# Designing a minibinder against a DUF4145 domain-containing protein

The target was a DUF4145 domain-containing protein from Gammaproteobacteria.

Target sequence: MLQEDNMEEQSVGQCPHCGNRTPQELKGVCSSLHNKDGSHHFFMTQCQTCAEGLLYKQVDQYNSMPELSHGRFDIAKYELVWPAPAGLHPCVPQSIKNVYLEAAAIKALAPNAFANQIRRALEAVCQDRGATKRILAQNLSELSDRGEIPETLTEMTDVLRKLGNVGSHAGEETISSDYVDVIDDFFRAIIEYVYIAPHKVNEFKARLEYAQKTAVR

Starting binder sequence: DALDELREQLKAAIRRFASKSDSEESKRAAEEAERRLDERFDAPEEPDPETIFEIARETFRDVPLIGTGPKVYLDYPNAMYSILDRYVDALER

The predicted pose of the binder on its target:
């Protein structure tokens, strides 16, 4: 009889092997204890879509046990070590990836500057897709009218207001450090629908067509 | 069969996303989405690849998530990719 005290230890995250944001199952923990800068905890995971392994790291200055054994497994709290962290998906234009890379470098240090860089990255996306109006929200609505992004994504008025007002000296919107992840997720959602989803759909269509033809033979 | 499994996985996704909201509007939208899904799968012909992707997109478009931020728009497509990948894997067997 199997023991029921084992917990499912999965966390959703980007898999650099297959590019999907999928559940990753914790397969093992290895710790290097009593280092001068604390304990180093290593978490091996397996992507539930492509089955490839990943390695994450935590440095815990104050205790000799991984946070996992006293809390919930959450790979967002750890640093991806292997494979080397990827930026945006390869199908995303390099100019847009470069603007985002600059934003990512300041995300933790300067929330307002981060938001301004995300606005610039979104403007570059809109320009790449032929939406060249002056107002970001109007450009995103145009992409939605074309079916490139969901309409409900363009209805996130709080996010759009903050992005539209960032960079104005007298009326600069103050971006809390807690809100930078919302802005980052908004950008990544736009990237997902504009670039990644069409790319993956084409790959799946090709596989499905081949599979259906082979099944008939 | 692989199509029956696809239908059940899409229905399970509808229920999973709807459960993130206490809204009665979300619950009703989820029930309607499951009903429409069954109608698409009860059609007499095996769907072609474009029809399969239309059905999947309709499934994730029609389930509102009230009170959530933009992160759900990352979770939706990734759930869809996972379901579709399993379907193609089943056909490749």
């Amino acid at each position: 009889m199997l023991q029921e005290d084992n917990m499912e230890e999965q966390s959703v995250g980007q898999c650099p092997h297959c590019g999907n944001r999928t559940p990753q199952e914790l397969k093992g923990v290895c710790s290097s204890l009593h280092n001068k800068d604390g304990s180093h905890h290593f978490f091996m995971t397996q992507c539930q879509t492509c089955a490839e392994g990943l390695l994450y790291k935590q440095v815990d200055q104050y205790n000799s046990m991984p946070e996992l054994s006293h809390g919930r497994f959450d790979i967002a709290k750890y640093e991806l070590v292997w494979p080397a962290p990827a930026g945006l998906h390869p199908c995303v234009p390099q100019s847009i990836k470069n603007v985002y890379l600059e934003a990512a470098a300041i995300k933790a240090l300067a929330p307002n500057a981060f938001a301004n860089q995300i606005r610039r990255a979104l403007e570059a996306v809109c320009q790449d897709r032929g939406a060249t109006k002056r107002i970001l929200a109007q450009n995103l609505s145009e992409l939605s009218d074309r079916g490139e992004i969901p309409e409900t994504l363009t209805e996130m008025t709080d996010v759009l207001r903050k992005l539209g007002n960032v960079g104005s000296h007298a009326g600069e919107e103050t971006i809390s450090s807690d809100y930078v992840d919302v802005i980052d997720d908004f950008f990544r959602a736009i990237i997902e629908y504009v670039y990644i989803a069409p790319h993956k759909v084409n790959e799946f269509k090709a596989r499905l067509e081949y599979a259906q033809k082979t099944a008939v033979r | 069969d692989a199509l029956d499994e696809l239908r059940e996985q899409l229905k399970a996704a509808i229920r999973r996303f709807a459960s993130k909201s206490d809204s009665e509007e979300s619950k009703r939208a989820a029930e309607e989405a499951e009903r429409r899904l069954d109608e698409r799968f009860d059609a007499p012909e095996e769907p072609d690849p474009e029809t399969i992707f239309e059905i999947a997109r309709e499934t994730f478009r029609d389930v509102p998530l009230i009170g959530t931020g933009p992160k759900v728009y990352l979770d939706y497509p990734n759930a869809m990719y996972s379901i579709l990948d399993r379907y193609v894997d089943a056909l490749e067997r």

All structures and outcomes here were computed, so they reflect predictions rather than measured affinities.

## Helix 4 and the loop before it

The first candidate combined the binder mutations G69→D, K71→R and Y73→K. G69 had grazed target M156, and K71 target D185. Y73, on helix 4, had rested against target P150, T152, L153, M156 and Y193, with a hydrogen bond to T152 and a backbone hydrogen bond to Y193. With these mutations in place, predicted binding was far weaker than for the starting design. No reliable pose emerged. Putting a charge in Y73's largely nonpolar surroundings was a plausible cause, though not an isolated one.

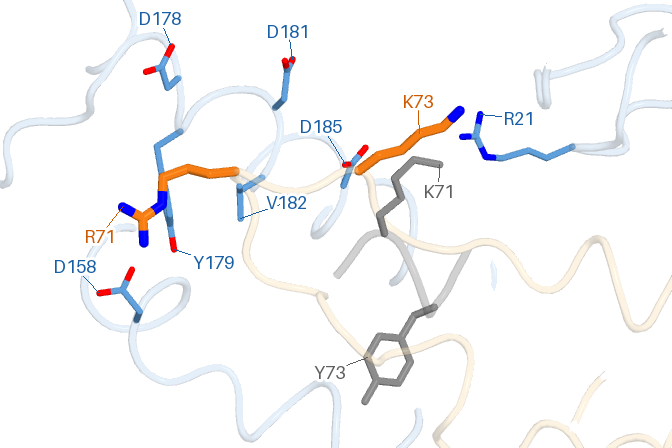
Y73→K and K71→R overlaid on the earlier pose near target D181, V182 and D185, with old side chains gray, new ones orange and target residues blue. The close-ups each come from a single predicted structure, whose polar contacts are dashed; the discussion ignores those that don't recur across predictions.

The next candidate carried L6→Y, Y73→L and N78→S. Unlike the well-connected Y73, L6 on helix 1 had no steady target contact, and N78 had only brushed target E192. Provided these mutations were present, the binder's hold was predicted to loosen. L73 still touched target T152 and L153 but lost the T152 hydrogen bond and the packing with P150, M156 and Y193. Neither Y6 nor S78 engaged the target. Leucine probably lacked the reach and hydroxyl to replace tyrosine.

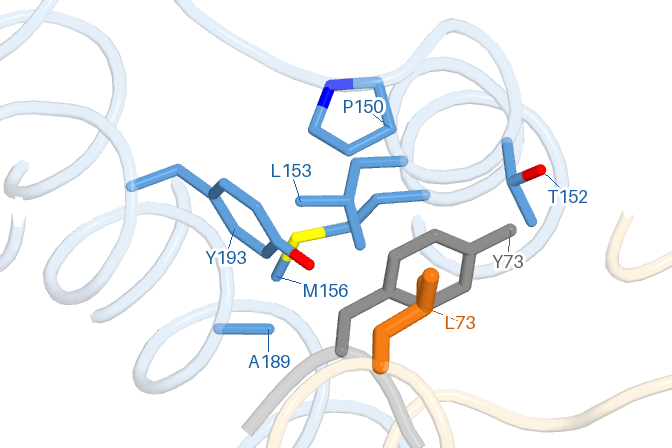
Y73→L beside target P150, T152, L153, M156 and Y193.

Y81→W enlarged a helix 4 ring that had hydrogen-bonded to target E192 and lain against A197, K200 and F204. What it did, in the prediction, was reduce binding. W81 kept the hydrogen bond but exchanged target F204 for V201, while binder Y73 and L74 shed contacts. The bulkier ring may have disturbed how the helix sat.

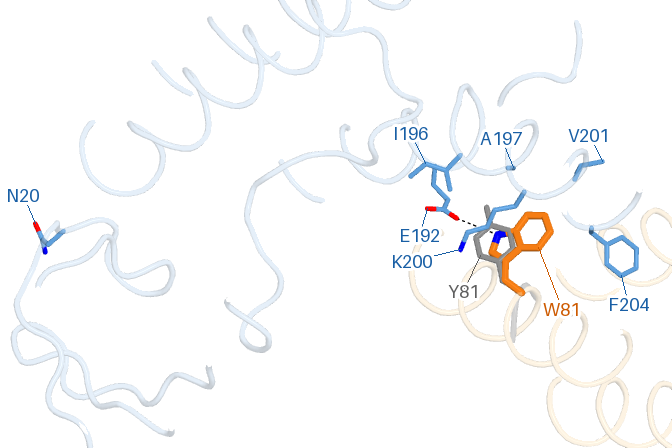
Y81→W among target E192, A197, K200, V201 and F204.

V63→P altered a loop residue with no lasting target contact. Predicted binding with this mutation improved, and the candidate replaced the starting design as the running best. P63 also stayed off the target, but binder F60 gained a backbone hydrogen bond to target Y193, and binder R61 bonded to the backbone of target I149. Binder P70 and Y73 gave up some contacts. Proline restricts the backbone, so it may have helped position the neighboring end of helix 3.

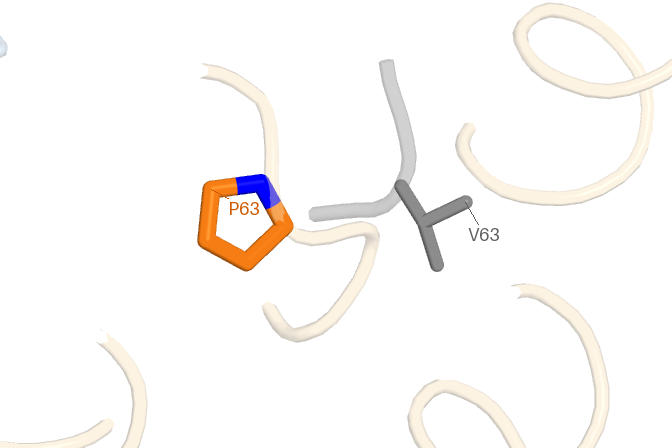
V63→P, with no target residue near enough to be drawn.

L74→P and L84→I came together on helix 4, where L74 had touched target R188 and A189, and L84 target F204. Applied to the running best, they yielded a far looser predicted binder. The complex could not be modelled with confidence. Proline within a helix removes a backbone hydrogen bond, making L74→P the likelier cause, although L84→I may have contributed.

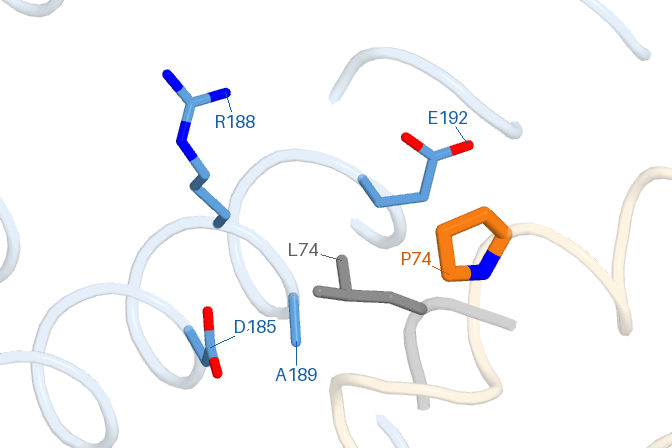
L74→P facing target D185, R188, A189 and E192.

## Across the helices

Another candidate combined F60→R on helix 3 with P70→S and L84→F on helix 4. F60's backbone had bonded to target Y193, P70 had sat against target D185 and F186, and L84 against target F204. With these in place, modelled binding was much weaker than for the running best. S70 and F84 kept those partners, and R60 reached target A197 and the backbone of Y193. However, binder F53 lost target F204 and L208 to binder I52, suggesting that helix 3 had settled less favorably. No single mutation could be blamed.

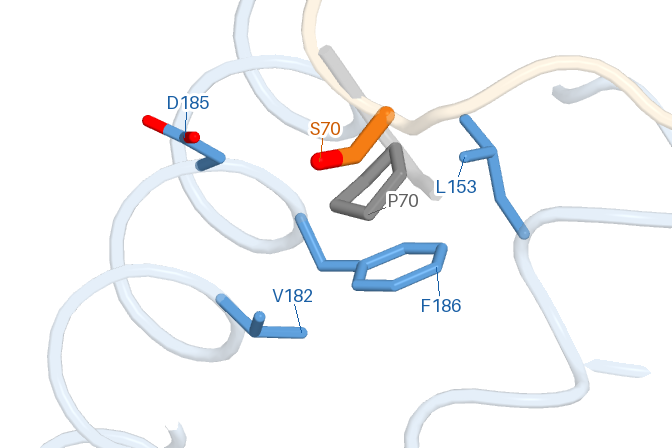
P70→S near target L153, V182, D185 and F186.

E34→V changed a helix 2 residue that had made no steady contact with the target. Provided it was present, the binder's hold was expected to stay about the same. V34 was equally uninvolved, which probably explained the neutral result despite small contact changes elsewhere. The mutation was not kept.

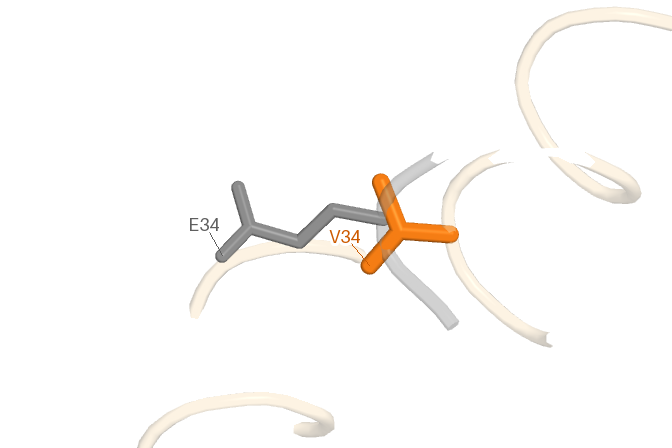
E34→V, with no target residue within drawing range.

Y81→R replaced the tyrosine that, in the running best, touched target E192, I196, A197, K200 and F204 and hydrogen-bonded to E192 and the backbone of A197. What this mutation did was sharply reduce computed binding. R81 formed a salt bridge with target E192 but packed only against K200. The pose shifted, and binder F53 lost target F204 and L208. A charge pair apparently could not replace tyrosine's fit, which tryptophan had also failed to match.

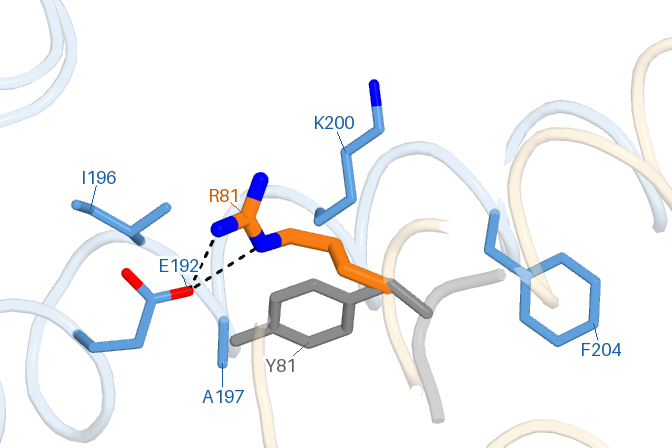
Y81→R among target E192, I196, A197, K200 and F204.

## Along helix 3

F53→Y added a hydroxyl to a ring that had nestled among target V201, F204, K205 and L208. Applied to this binder, it yielded a looser predicted complex. Y53 retained only target V201, and binder L91 lost target L208. This mostly hydrophobic patch seemed to accommodate the longer, polar-tipped side chain poorly.

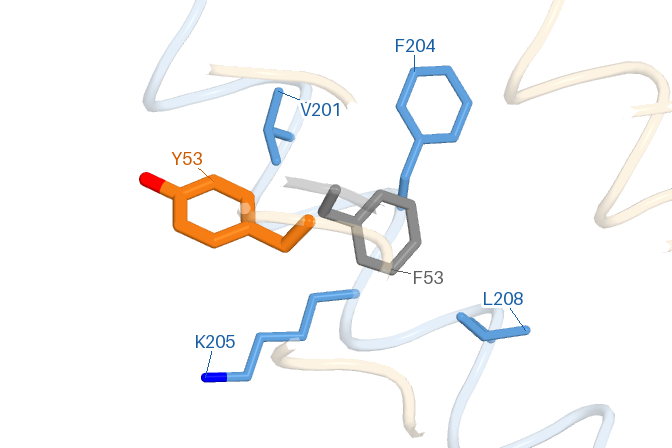
F53→Y beside target V201, F204, K205 and L208.

P49→L was paired with L84→A. P49 had leaned on target L208, and L84 on target F204. With both in place, predicted binding was far weaker than for the running best. L49 only skimmed target F204, A84 still touched it, and binder F53 lost target L208. Either replacing the rigid proline or shrinking the leucine could have loosened this hydrophobic cluster.

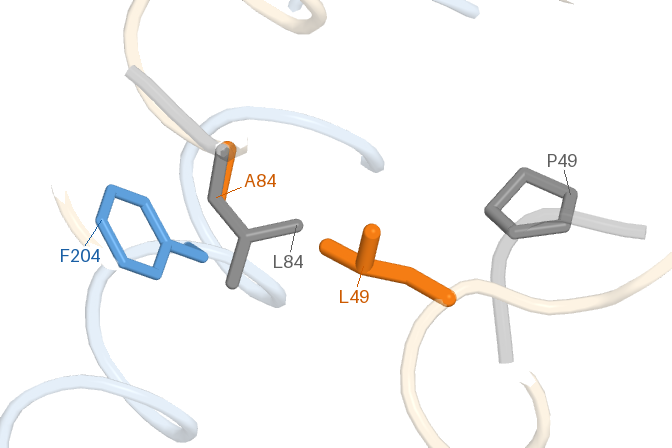
P49→L and L84→A near target F204, with the old binder laid onto the new pose.

R61→L removed an arginine that had hydrogen-bonded to the backbone of target G147 and I149. Provided leucine was present, the modelled hold stayed about the same. L61 lay against target G147, I149 and Y193, so nonpolar contact may have compensated for the lost bonds. The running best kept R61.

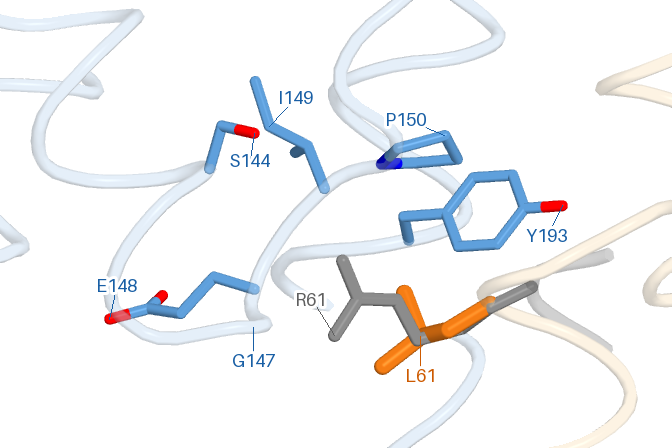
R61→L near target G147, E148, I149 and Y193.

## Helices 3 and 4 together

F53→A, F60→H and D89→T formed the next candidate. F53 had occupied the patch around target F204, F60's backbone had bonded to target Y193, and D89 on helix 4 had made a salt bridge with target R207. What the combination did was greatly reduce predicted binding. No dependable pose remained. Given the sensitivity of position 53 to tyrosine, removing its ring was the leading suspect, though the other mutations could not be cleared.

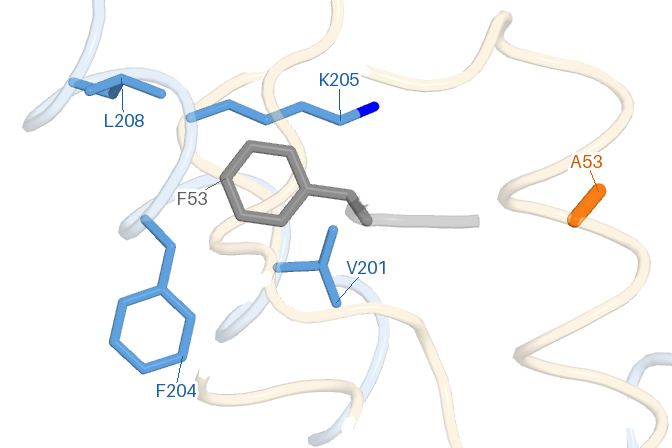
F53→A overlaid on the earlier pose, with target V201, F204, K205 and L208.

Y76→M and D89→S both lay on helix 4. Y76 had lacked a steady partner, whereas D89 had paired with target R207. Computed binding with these mutations improved, and both joined V63→P in the running best. M76 lightly touched target Y193, and S89 hydrogen-bonded to target R207. The salt bridge from position 89 thus appeared dispensable, but the contacts did not explain the gain or show which mutation supplied it.

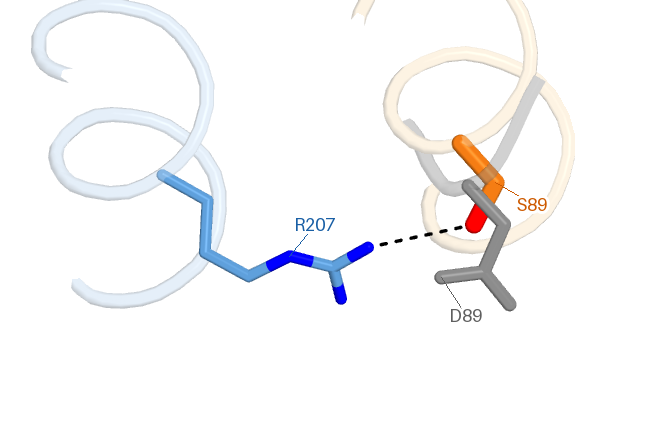
D89→S beside target R207.

Y73→M was then tried with L84→H. Y73 had touched target P150, T152 and L153 and hydrogen-bonded to T152, while L84 had met target F204. The pair, applied to the running best, yielded a much looser binder in the prediction. It could not be placed confidently on the target. Methionine lacks tyrosine's ring and hydroxyl, and histidine is more polar than leucine, so either change might have been responsible.

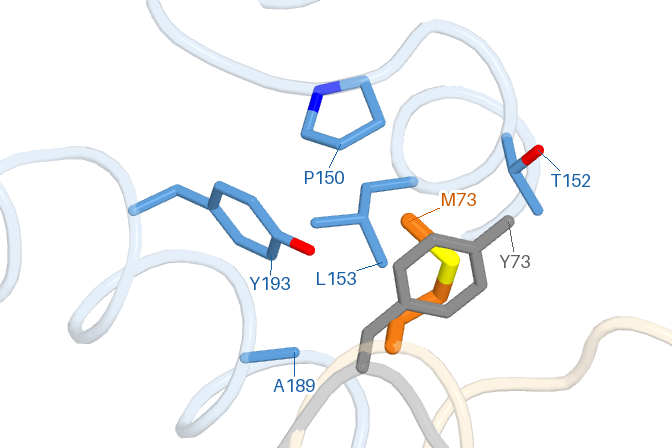
Y73→M near target P150, T152, L153 and Y193.

R57→E and F60→M on helix 3 were combined with P77→F on helix 4. R57 had contacted target P198 and V201, F60's backbone had bonded to target Y193, and P77 had touched target E192 and Y193. Predicted binding with this set improved, and all three mutations were kept. E57 still met target V201, M60 preserved the backbone bond, and F77 added target A197 to proline's partners. Some contacts disappeared, including the salt bridge from binder E50 to target K205. F77 may have offered broader packing and a more regular helix, but its effect was never tested alone.

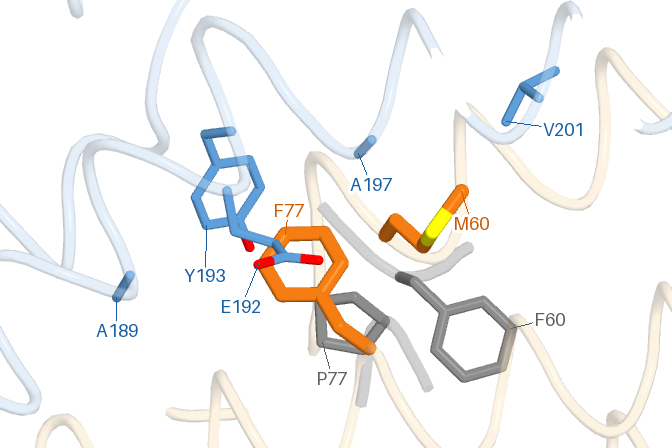
P77→F and F60→M near target E192, Y193, A197 and V201.

## The whole interface

That candidate was the overall best, with far better predicted binding than the starting design. It carried R57→E, F60→M, V63→P, Y76→M, P77→F and D89→S.

Final binder sequence: DALDELREQLKAAIRRFASKSDSEESKRAAEEAERRLDERFDAPEEPDPETIFEIAEETMRDPPLIGTGPKVYLDMFNAMYSILDRYVSALER

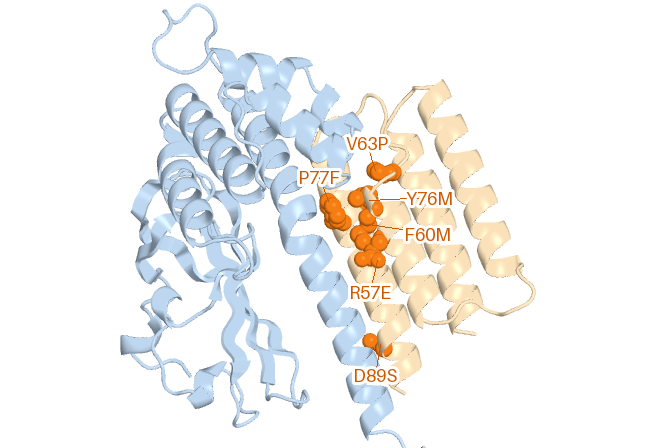
The final complex, with the target pale blue, the binder pale orange and side chains that differ from the start as orange spheres.

The predictions favored a largely hydrophobic face on binder helices 3 and 4. Single mutations gave the clearest support to phenylalanine at 53, against target F204 and L208, to tyrosine at 81, bonded to target E192, and to proline at loop position 63. Combined mutations suggested keeping tyrosine at 73, leucines at 74 and 84, and prolines at 49 and 70. Methionine at 76 and phenylalanine at 77 were favored only as parts of sets.

Around this core, binder D85 and E92 retained salt bridges to target R207, while serine sufficed at 89 and position 61 accepted arginine or leucine. The predictions argued against tyrosine at 53 and tryptophan or arginine at 81 and, less directly, against removing the rings at 53 and 73 or placing proline at 74.